# Tuning an antibody Fv against the mRNA interferase RelE/StbE

The target was the bacterial mRNA interferase RelE/StbE.

Target sequence: MAYQIAIKKSAIKSLAKIPEPYFSSLKEAIYGLADNPRPIGYKKLKGRDAYRIRVADYRIIYEIEDKILTIEVIAVGHRREIYE

Starting Fv, numbered sequentially along each chain: VH: QVQLVESGGGVVRPGRSLRLSCAASGFTFSDYDMNWVRQAPGKGLEWVAYIGTYLLNKYYRDSVKGRFTISRDDSKNTLYLQMNSLRTEDTAVYYCAREDTYFDESSGLFFDKLVWGLGTTVTVSS VL: DIVMTQSPLSLSVTPGEPASISCRSSQSLVPNVLNNVVDWYLQKPGHSPQLLIYLISNRFSGVPDRFSGSGSGTEYTLKISRVEAEDVGVYYCMQHQYGRRTFGQGTKLEIK

The two are predicted to dock like this:
């Protein structure tokens, strides 16, 4: 079951600033969410209806809407700069 | 100078195997997602396979799934396509292609552009 | 796999006249930031394919403004307002969703 992925404008801006090799790695991880919104190593965030996956020192924060098969990526950033 | 040089093509009978290689130079190979695309003589373009960098996710066109395997060796800057159980419809020039992603500020969108290799010819005939 | 069906497969055009190529997808395509719906490529004789239009309607750098793209859902169109001799080649629509691609069959454009 394939999900459609939306990316919040602030996350788009963050992605546009991330250099290789991390940009391609983050892109691949986001692609994978379309096939599996809860991959190995995901975490549901406490106090939020959101999830996180890790790519090296970067984090992808996203929300899942299973009823409409949609994922929204709400933040992408370095672990030191990104809060839950 | 970016170069993608494919090799390993040849003439084989149906049911046999070939392994294609794509030697990359002029860029950091491990930074880029890679694809194989083929074009049969006098026919159109056909995407074959994709491989990522970090998770090494692999995607295939349906007609080759189970028969072809894409792989990469970043220490050798080389992309591979193992082609098993070859059929006459697999006859084509095979291109390796680097996936470049750009951000277009005017549209506020990302887009991909493929950077094409030279191609290697595979002929499957009885 | 998503099937992309082009029409026509061959087109013969008098120089200066318009041309239109359509592409239909086997399922509705939803545009997003990383999953671009439809791109258009031109493969000139003896050359690698070159990107013309990305994300349905955006011209790639250096592409003349006589090329335009449009569409939504399952129907997409490339238009050339005035065909020139240099436009000869095979035109492909291509969909891209999360690492997976499908090309249309190609439309060969020739000068009459």
């Amino acid at each position: 079951m394939a999900y459609q992925i939306a990316i919040k404008k602030s996350a788009i801006k963050s992605l546009a600033k991330i250099p290789e090799p991390y940009f391609s790695s983050l892109k691949e991880a986001i692609y994978g969410l379309a096939d599996n919104p809860r991959p190995i190593g995901y975490k549901k965030l406490k106090g939020r209806d959101a999830y996180r996956i890790r790519v090296a020192d970067y984090r992808i924060i996203y929300e899942i809407e299973d009823k409409i098969l949609t994922i929204e990526v709400i933040a992408v950033g370095h672990r030191r700069e990104i809060y839950e | 100078q970016v170069q993608l040089v494919e090799s390993g093509g040849g003439v084989v009978r149906p049911g046999r195997s070939l392994r294609l290689s794509c030697a990359a130079s002029g860029f950091t190979f491990s930074d880029y997602d890679m694809n194989w695309v083929r074009q049969a003589p006098g026919k159109g373009l056909e995407w074959v396979a994709y491989i990522g960098t970090y998770l090494l996710n692999k995607y295939y066109r349906d007609s080759v799934k189970g028969r072809f395997t894409i792989s990469r060796d970043d220490s050798k800057n080389t992309l591979y396509l193992q082609m098993n159980s070859l059929r006459t419809e697999d006859t084509a020039v095979y291109y390796c292609a680097r996936e470049d992603t750009y951000f277009d500020e005017s549209s506020g969108l990302f887009f991909d552009k493929l950077v094409w290799g030279l191609g290697t010819t595979v002929t499957v005939s009885s | 796999d998503i099937v992309m069906t082009q029409s026509p497969l061959s087109l013969s055009v008098t120089p200066g006249e318009p041309a239109s190529i359509s592409c239909r997808s086997s399922q509705s395509l939803v545009p997003n930031v990383l999953n671009n719906v439809v791109d258009w490529y031109l493969q000139k004789p003896g050359h690698s394919p070159q990107l013309l239009i990305y994300l349905i309607s955006n011209r790639f750098s250096g592409v003349p403004d006589r090329f335009s793209g449009s569409g939504s859902g399952t129907e997409y169109t490339l238009k050339i307002s005035r065909v020139e001799a240099e436009d000869v080649g095979v035109y492909y629509c291509m969909q891209h969703q999360y690492g997976r691609r499908t090309f249309g069959q190609g439309t060969k454009l020739e000068i009459k």

All the structures here were predicted, and every effect on binding was computed from those models rather than measured.

## 1. Heavy Y59L

Carrying heavy Y59L, the antibody was predicted to bind worse than the starting design. Heavy Tyr59, in CDR-H2, had only grazed the target's Tyr31, Gly32 and Asp35, and leucine kept just a faint touch on Asp35. The aromatic ring may have covered this helical patch in a way the shorter, branched side chain could not, although such light contacts offered only a thin explanation. The starting design remained the current lead.

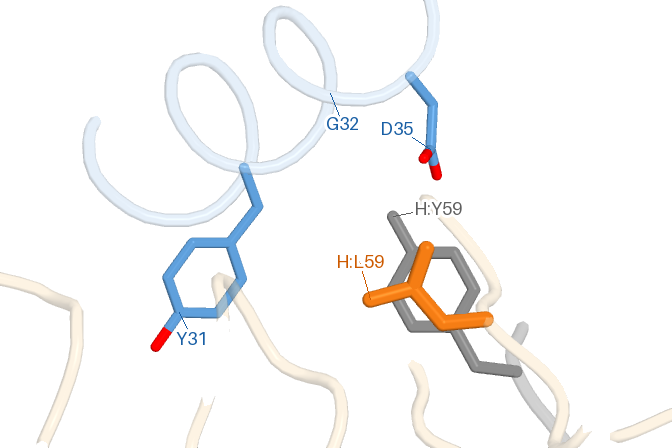
Heavy Y59L, with the old side chain in gray, the new one in orange, and the target's Tyr31, Gly32 and Asp35 in blue. These views use one predicted model apiece and draw its polar contacts as dashes; the text goes by what most predictions agree on, which may be fewer bonds.

## 2. Heavy Y54D with light G99F and R100W

I'd call heavy Y54D with light G99F and R100W a big loser for predicted binding. In the current lead, heavy Tyr54 of CDR-H2 rested against the target's Ser25 and Val55 while its backbone hydrogen-bonded to target Glu28. In CDR-L3, light Gly99 brushed target Tyr31, and light Arg100 formed a salt bridge with target Asp35.

The mutant could not be placed reliably on the target, so there were no new contacts to read. An acid near target Glu28, a bulky ring in place of glycine and the removal of a charge pair were all plausible causes. None of the substitutions was kept.

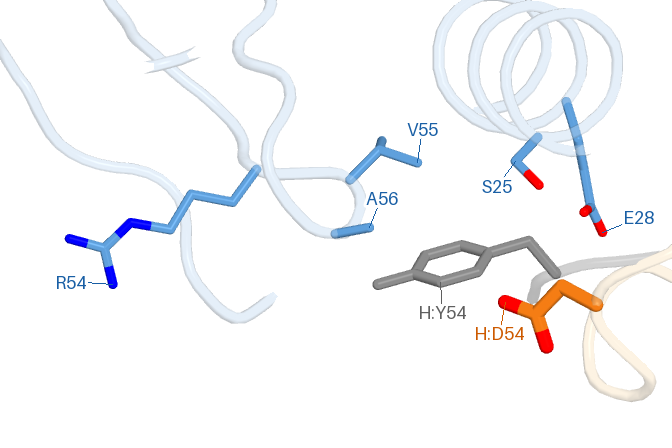
Heavy Y54D, with the mutant laid onto the earlier design's pose, beside the target's Ser25, Glu28, Arg54, Val55 and Ala56.

## 3. Heavy T53S and L56K with light Q97L

The mutant with heavy T53S, heavy L56K and light Q97L was predicted to gain affinity. Both CDR-H2 positions hydrogen-bonded to target Glu28 through the backbone, before and after the change. In CDR-L3, light Gln97 had skimmed target Gln4, whereas leucine found no consistent partner in this model. Elsewhere, heavy Asp31 lost touch with target Glu20.

These contacts did not explain the gain. A lysine near the acidic target Glu28 might have helped electrostatically, but no substitution was tested alone. All three were carried forward in the new lead.

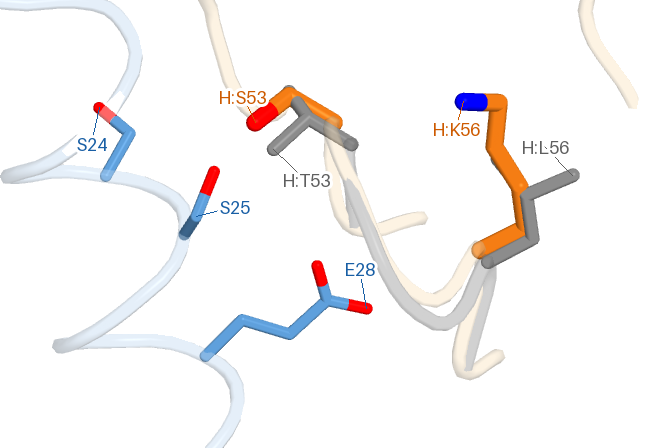
Heavy T53S and L56K beside the target's Ser24, Ser25 and Glu28.

## 4. Heavy G108D

With heavy G108D, the antibody was modelled to bind better than the current lead. Heavy Gly108, in CDR-H3, had made only glancing contact with target Ile12. Aspartate reached the next residue along that helix, target Lys13, and formed a salt bridge. The likely benefit was that a nearly idle position now supplied a complementary charge beside a hydrophobic patch. The substitution was kept.

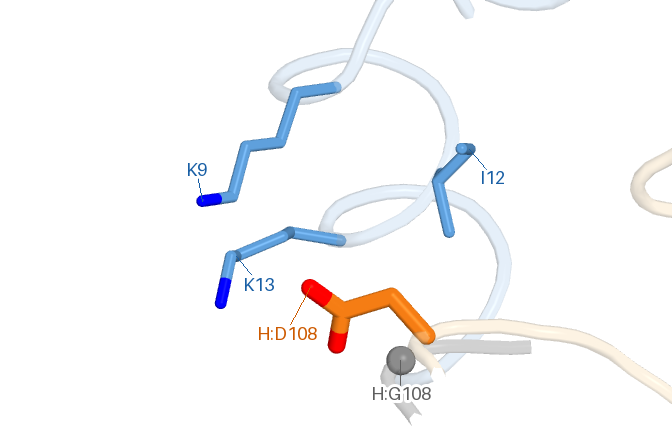
Heavy G108D with the target's Lys9, Ile12 and Lys13.

## 5. Heavy D31Y

I'd call heavy D31Y a winner for predicted binding. In CDR-H1, heavy Asp31 had sat against target Pro21, with a backbone hydrogen bond to target Ser24. Tyrosine preserved both interactions and also lay against target Glu20.

A broad ring can cover more surface than aspartate, and the swap also removed a negative charge near a glutamate. Either effect could have contributed. This mutant became the current lead.

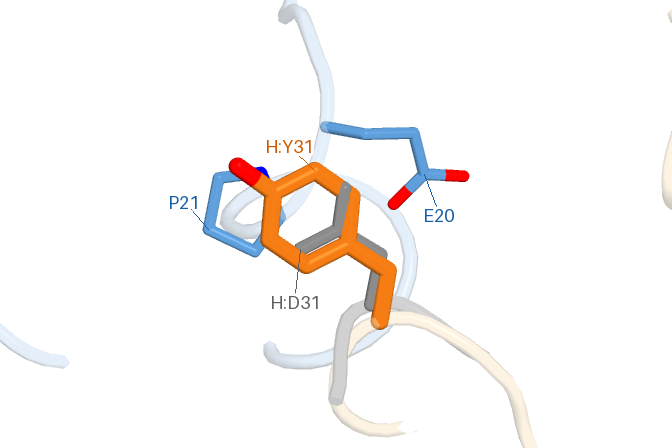
Heavy D31Y next to the target's Glu20 and Pro21.

## 6. Heavy Y59M

The heavy Y59M mutant was expected to lose affinity. Where the CDR-H2 tyrosine had lightly touched the target's Tyr31, Gly32 and Asp35, methionine made no persistent contact. Light Leu97, Tyr98 and Arg100 also lost the contacts they had by then made with target Met1.

Like leucine before it, methionine was a poor substitute, suggesting that the tyrosine helped support the surrounding interface. The current lead was unchanged.

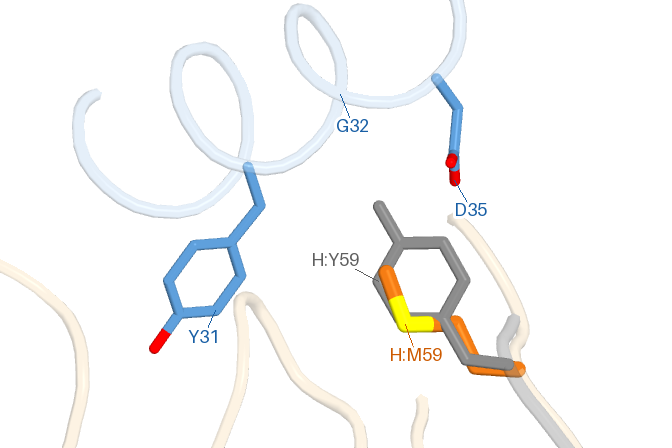
Heavy Y59M with the target's Tyr31, Gly32 and Asp35.

## 7. Heavy G52R

Carrying heavy G52R, the antibody was predicted to bind far worse than the current lead. Heavy Gly52 lay just within reach of target Glu28, immediately before the CDR-H2 stretch whose backbone held that glutamate. With arginine there, no trustworthy binding arrangement emerged.

A positive charge near an acid can look attractive, but glycine fits spaces and backbone angles that other residues cannot. Arginine probably crowded or distorted the loop, and it was dropped.

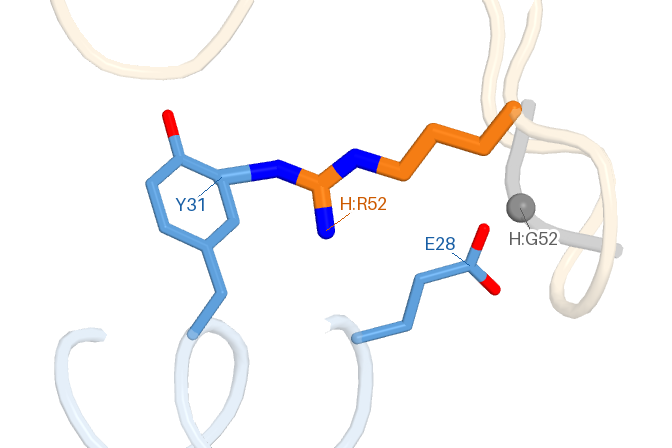
Heavy G52R and the target's Glu28 and Tyr31.

## 8. Heavy F110I

On the computed result, I'd call heavy F110I a loser for binding. Heavy Phe110, in CDR-H3, had nestled against the target's Leu15, Ala16 and Phe23. Isoleucine held on to Phe23 and picked up target Ile12, but let go of Leu15 and Ala16. Heavy Phe103 lost its own contact with Ile12, and the salt bridge between heavy Asp33 and target Lys27 disappeared.

Being hydrophobic was apparently not enough: this patch seemed to need the size and flat shape of the ring. Phenylalanine stayed.

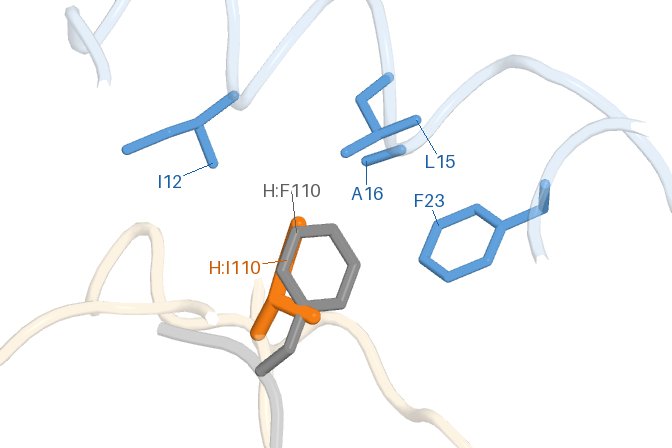
Heavy F110I among the target's Ile12, Leu15, Ala16 and Phe23.

## 9. Heavy G52N

The heavy G52N mutant was predicted to lose a great deal of affinity. Asparagine made fuller contact with target Glu28 than glycine had, but its CDR-H2 neighbours suffered. Heavy Tyr54 lost a hydrogen bond to the backbone of target Ala56, heavy Leu55 came away from target Ala29, and the backbone of heavy Lys56 no longer bonded to Glu28.

Even a modest, neutral side chain seemed to disturb the loop, pointing to space or backbone geometry as the constraint. The current lead kept its glycine.

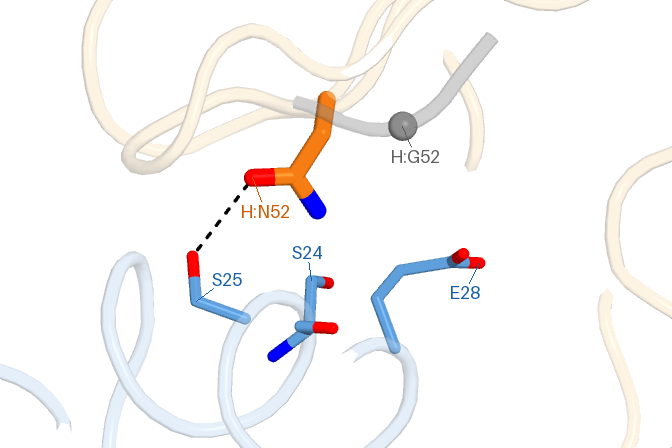
Heavy G52N beside the target's Ser24, Ser25 and Glu28.

## 10. Heavy N57R with light H96M and Y98N

With heavy N57R, light H96M and light Y98N, the antibody was modelled to bind worse than the current lead. In CDR-H2, arginine retained asparagine's contacts with target Glu28, reached target Gly32 and formed a salt bridge with target Asp35. Heavy Tyr59 also engaged Asp35, while heavy Leu55 lost target Ala29.

In CDR-L3, light Met96 leaned on target Tyr31 as histidine had. Light Asn98 still met the target's Tyr31 and Ala34, but gave up tyrosine's contacts with Met1 and Ile5, along with its hydrogen bonds to Gln4 and the Ile5 backbone. Light Leu97 and Arg100 lost Met1 too. A looser hold on the target's N-terminus may have hurt, though the combination left the cause open. The mutant was set aside.

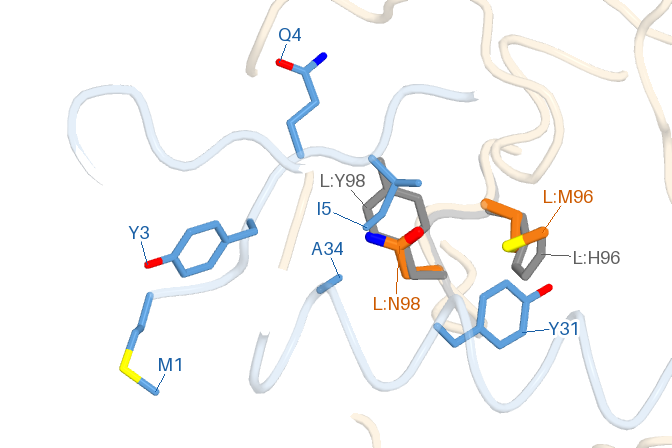
Light Y98N and H96M with the target's Met1, Gln4, Ile5, Tyr31 and Ala34.

## 11. Heavy N57R

Taken alone, I'd call heavy N57R a loser for predicted binding. Arginine again kept the contacts with target Glu28, touched target Gly32 and paired with target Asp35, while heavy Tyr59 settled against Asp35 and hydrogen-bonded to it. However, light Leu97 and Tyr98 both lost target Met1.

The local gains may have shifted the fit at the light chain's expense, and light Arg100 already provided a charge partner for Asp35. An extra salt bridge did not guarantee a better interface, and asparagine was retained.

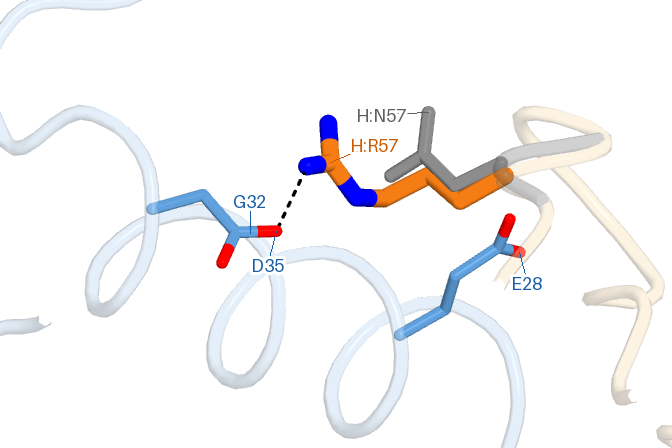
Heavy N57R with the target's Glu28, Gly32 and Asp35.

## 12. Heavy Y54N and L55V with light Y98D

The mutant combining heavy Y54N, heavy L55V and light Y98D was expected to lose affinity by a wide margin. The backbone hydrogen bonds to target Glu28 survived, but the smaller CDR-H2 side chains reached less of the target. Heavy Asn54 kept target Ser25 while losing Val55 and Ala56, and heavy Val55 fell short of target Ala29.

Light Asp98 retained only the target's Tyr31 and Ala34, and light Leu97 and Arg100 parted from target Met1. Shrinking side chains in both loops probably stripped away too much contact, although the share of each was unknown. The current lead stood.

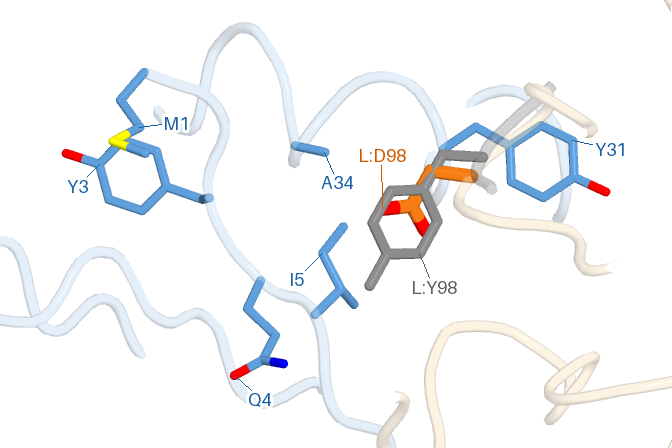
Light Y98D with the target's Met1, Gln4, Ile5, Tyr31 and Ala34.

## 13. Heavy G52K

Carrying heavy G52K, the antibody was predicted to bind far worse than the current lead. Glycine had fitted beside target Glu28 with little contact, whereas the lysine mutant gave no dependable model of the complex and was discarded. Arginine, asparagine and lysine had now all been very costly, consistent with a CDR-H2 position that had little room for a side chain.

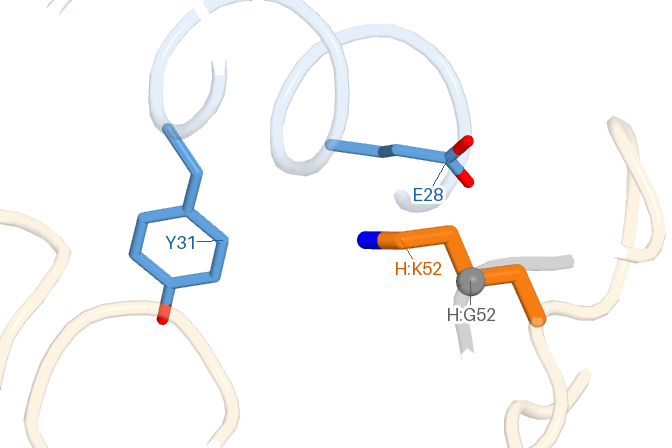
Heavy G52K and the target's Glu28 and Tyr31.

## 14. Heavy S53Y

I'd call heavy S53Y a major loser for modelled binding. Heavy Ser53 had hydrogen-bonded to target Glu28 through its backbone. Tyrosine lost that bond and lay against the target's Pro21 and Ser24 instead.

Both threonine and serine had supported the bond, so the large ring probably pulled this part of CDR-H2 out of position. Even a backbone interaction can depend on side-chain size. Serine stayed in the current lead.

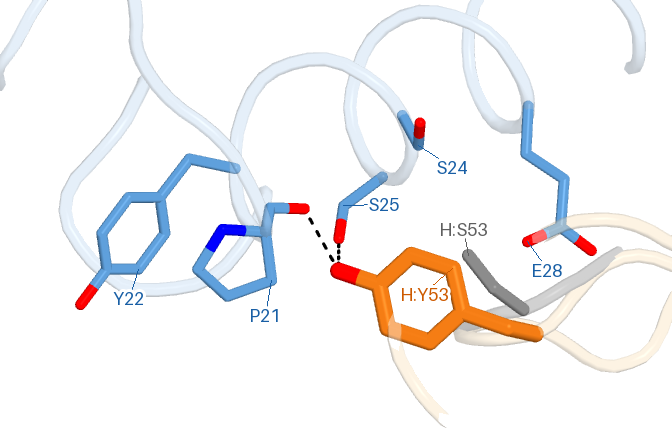
Heavy S53Y near the target's Pro21, Tyr22, Ser24, Ser25 and Glu28.

## 15. Heavy F110M with light V33L and Y98F

The mutant with heavy F110M, light V33L and light Y98F was predicted to lose affinity sharply. In CDR-H3, heavy Met110 kept the target's Ala16 and Phe23 but traded Leu15 for Ile12. In CDR-L1, light Leu33 kept target Ile12 but traded Ile7 for Lys9. Light Phe98, lacking the hydroxyl, still lay against the target's Ile5, Tyr31 and Ala34, but lost Met1 and the hydrogen bonds to Gln4 and Ile5.

Elsewhere, heavy Asp108 gained closer contact with target Lys13, as did light Leu34 with target Ile12, while heavy Tyr54 lost its bond to target Ala56 and light Leu97 left target Met1. The substitutions looked conservative, yet together they seemed to spoil a close fit. None could be singled out, and none was kept.

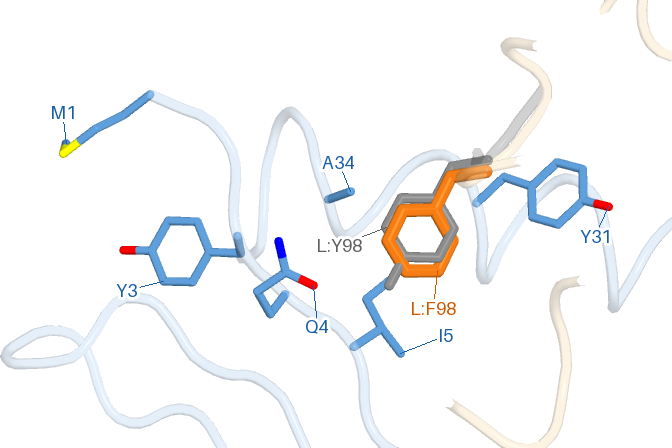
Light Y98F with the target's Met1, Gln4, Ile5, Tyr31 and Ala34.

## 16. Heavy Y54T

With heavy Y54T, the antibody was computed to bind worse than the current lead. Threonine preserved the backbone bond to target Glu28 and the contact with target Ser25, even adding a hydrogen bond to that serine. It no longer reached target Val55 or the backbone of target Ala56. Tyrosine's value in CDR-H2 probably lay in its length, which spanned from the helix to this neighbouring segment, and it was retained.

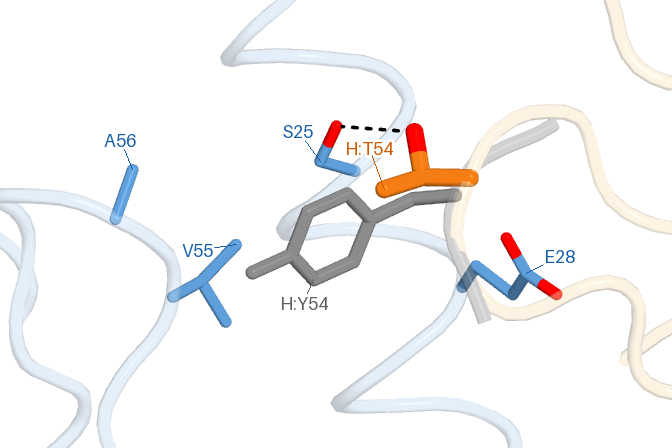
Heavy Y54T with the target's Ser25, Glu28, Val55 and Ala56.

## What this target wants from a binder

The best design was mutant 5, carrying heavy D31Y, T53S, L56K and G108D with light Q97L. It was predicted to bind far better than the starting design, and its interface was modelled with confidence.

Final sequence: VH: QVQLVESGGGVVRPGRSLRLSCAASGFTFSYYDMNWVRQAPGKGLEWVAYIGSYLKNKYYRDSVKGRFTISRDDSKNTLYLQMNSLRTEDTAVYYCAREDTYFDESSDLFFDKLVWGLGTTVTVSS VL: DIVMTQSPLSLSVTPGEPASISCRSSQSLVPNVLNNVVDWYLQKPGHSPQLLIYLISNRFSGVPDRFSGSGSGTEYTLKISRVEAEDVGVYYCMQHLYGRRTFGQGTKLEIK

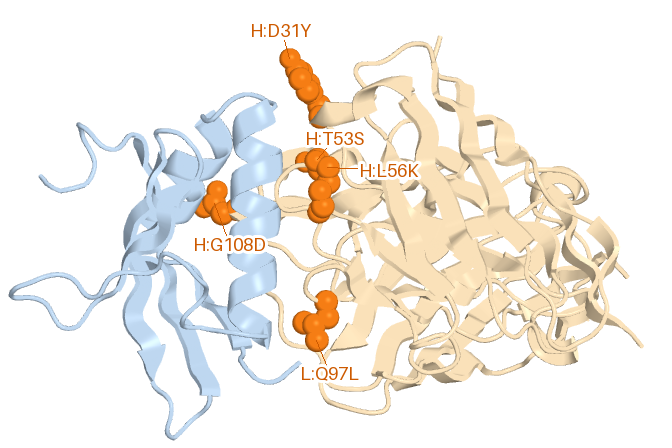
The whole final complex, with the target in pale blue, the antibody in pale orange and the side chains that differ from the start as orange spheres.

The predictions favored a CDR-H2 whose backbone, from heavy Ser53 to Asn57, could hold target Glu28. That went with glycine at heavy 52, a small residue at heavy 53 and tyrosines at heavy 54 and 59.

They also favored aromatic rings elsewhere: heavy Phe110 on the target's Leu15, Ala16 and Phe23, and heavy Tyr31 on the target's Glu20 and Pro21. Light Tyr98 linked the target's N-terminus to its Tyr31 and Ala34. Every mutant that replaced it fared worse, although it was never changed alone.

The preferred models matched charges, with heavy Asp33 and Glu99 on target Lys27, light Arg100 on target Asp35, and the added heavy Asp108 on target Lys13. The predictions argued against adding bulk at heavy 52 or 53, placing arginine at heavy 57, or swapping interface rings for smaller or more flexible side chains. They favored new contacts that left the existing ones intact.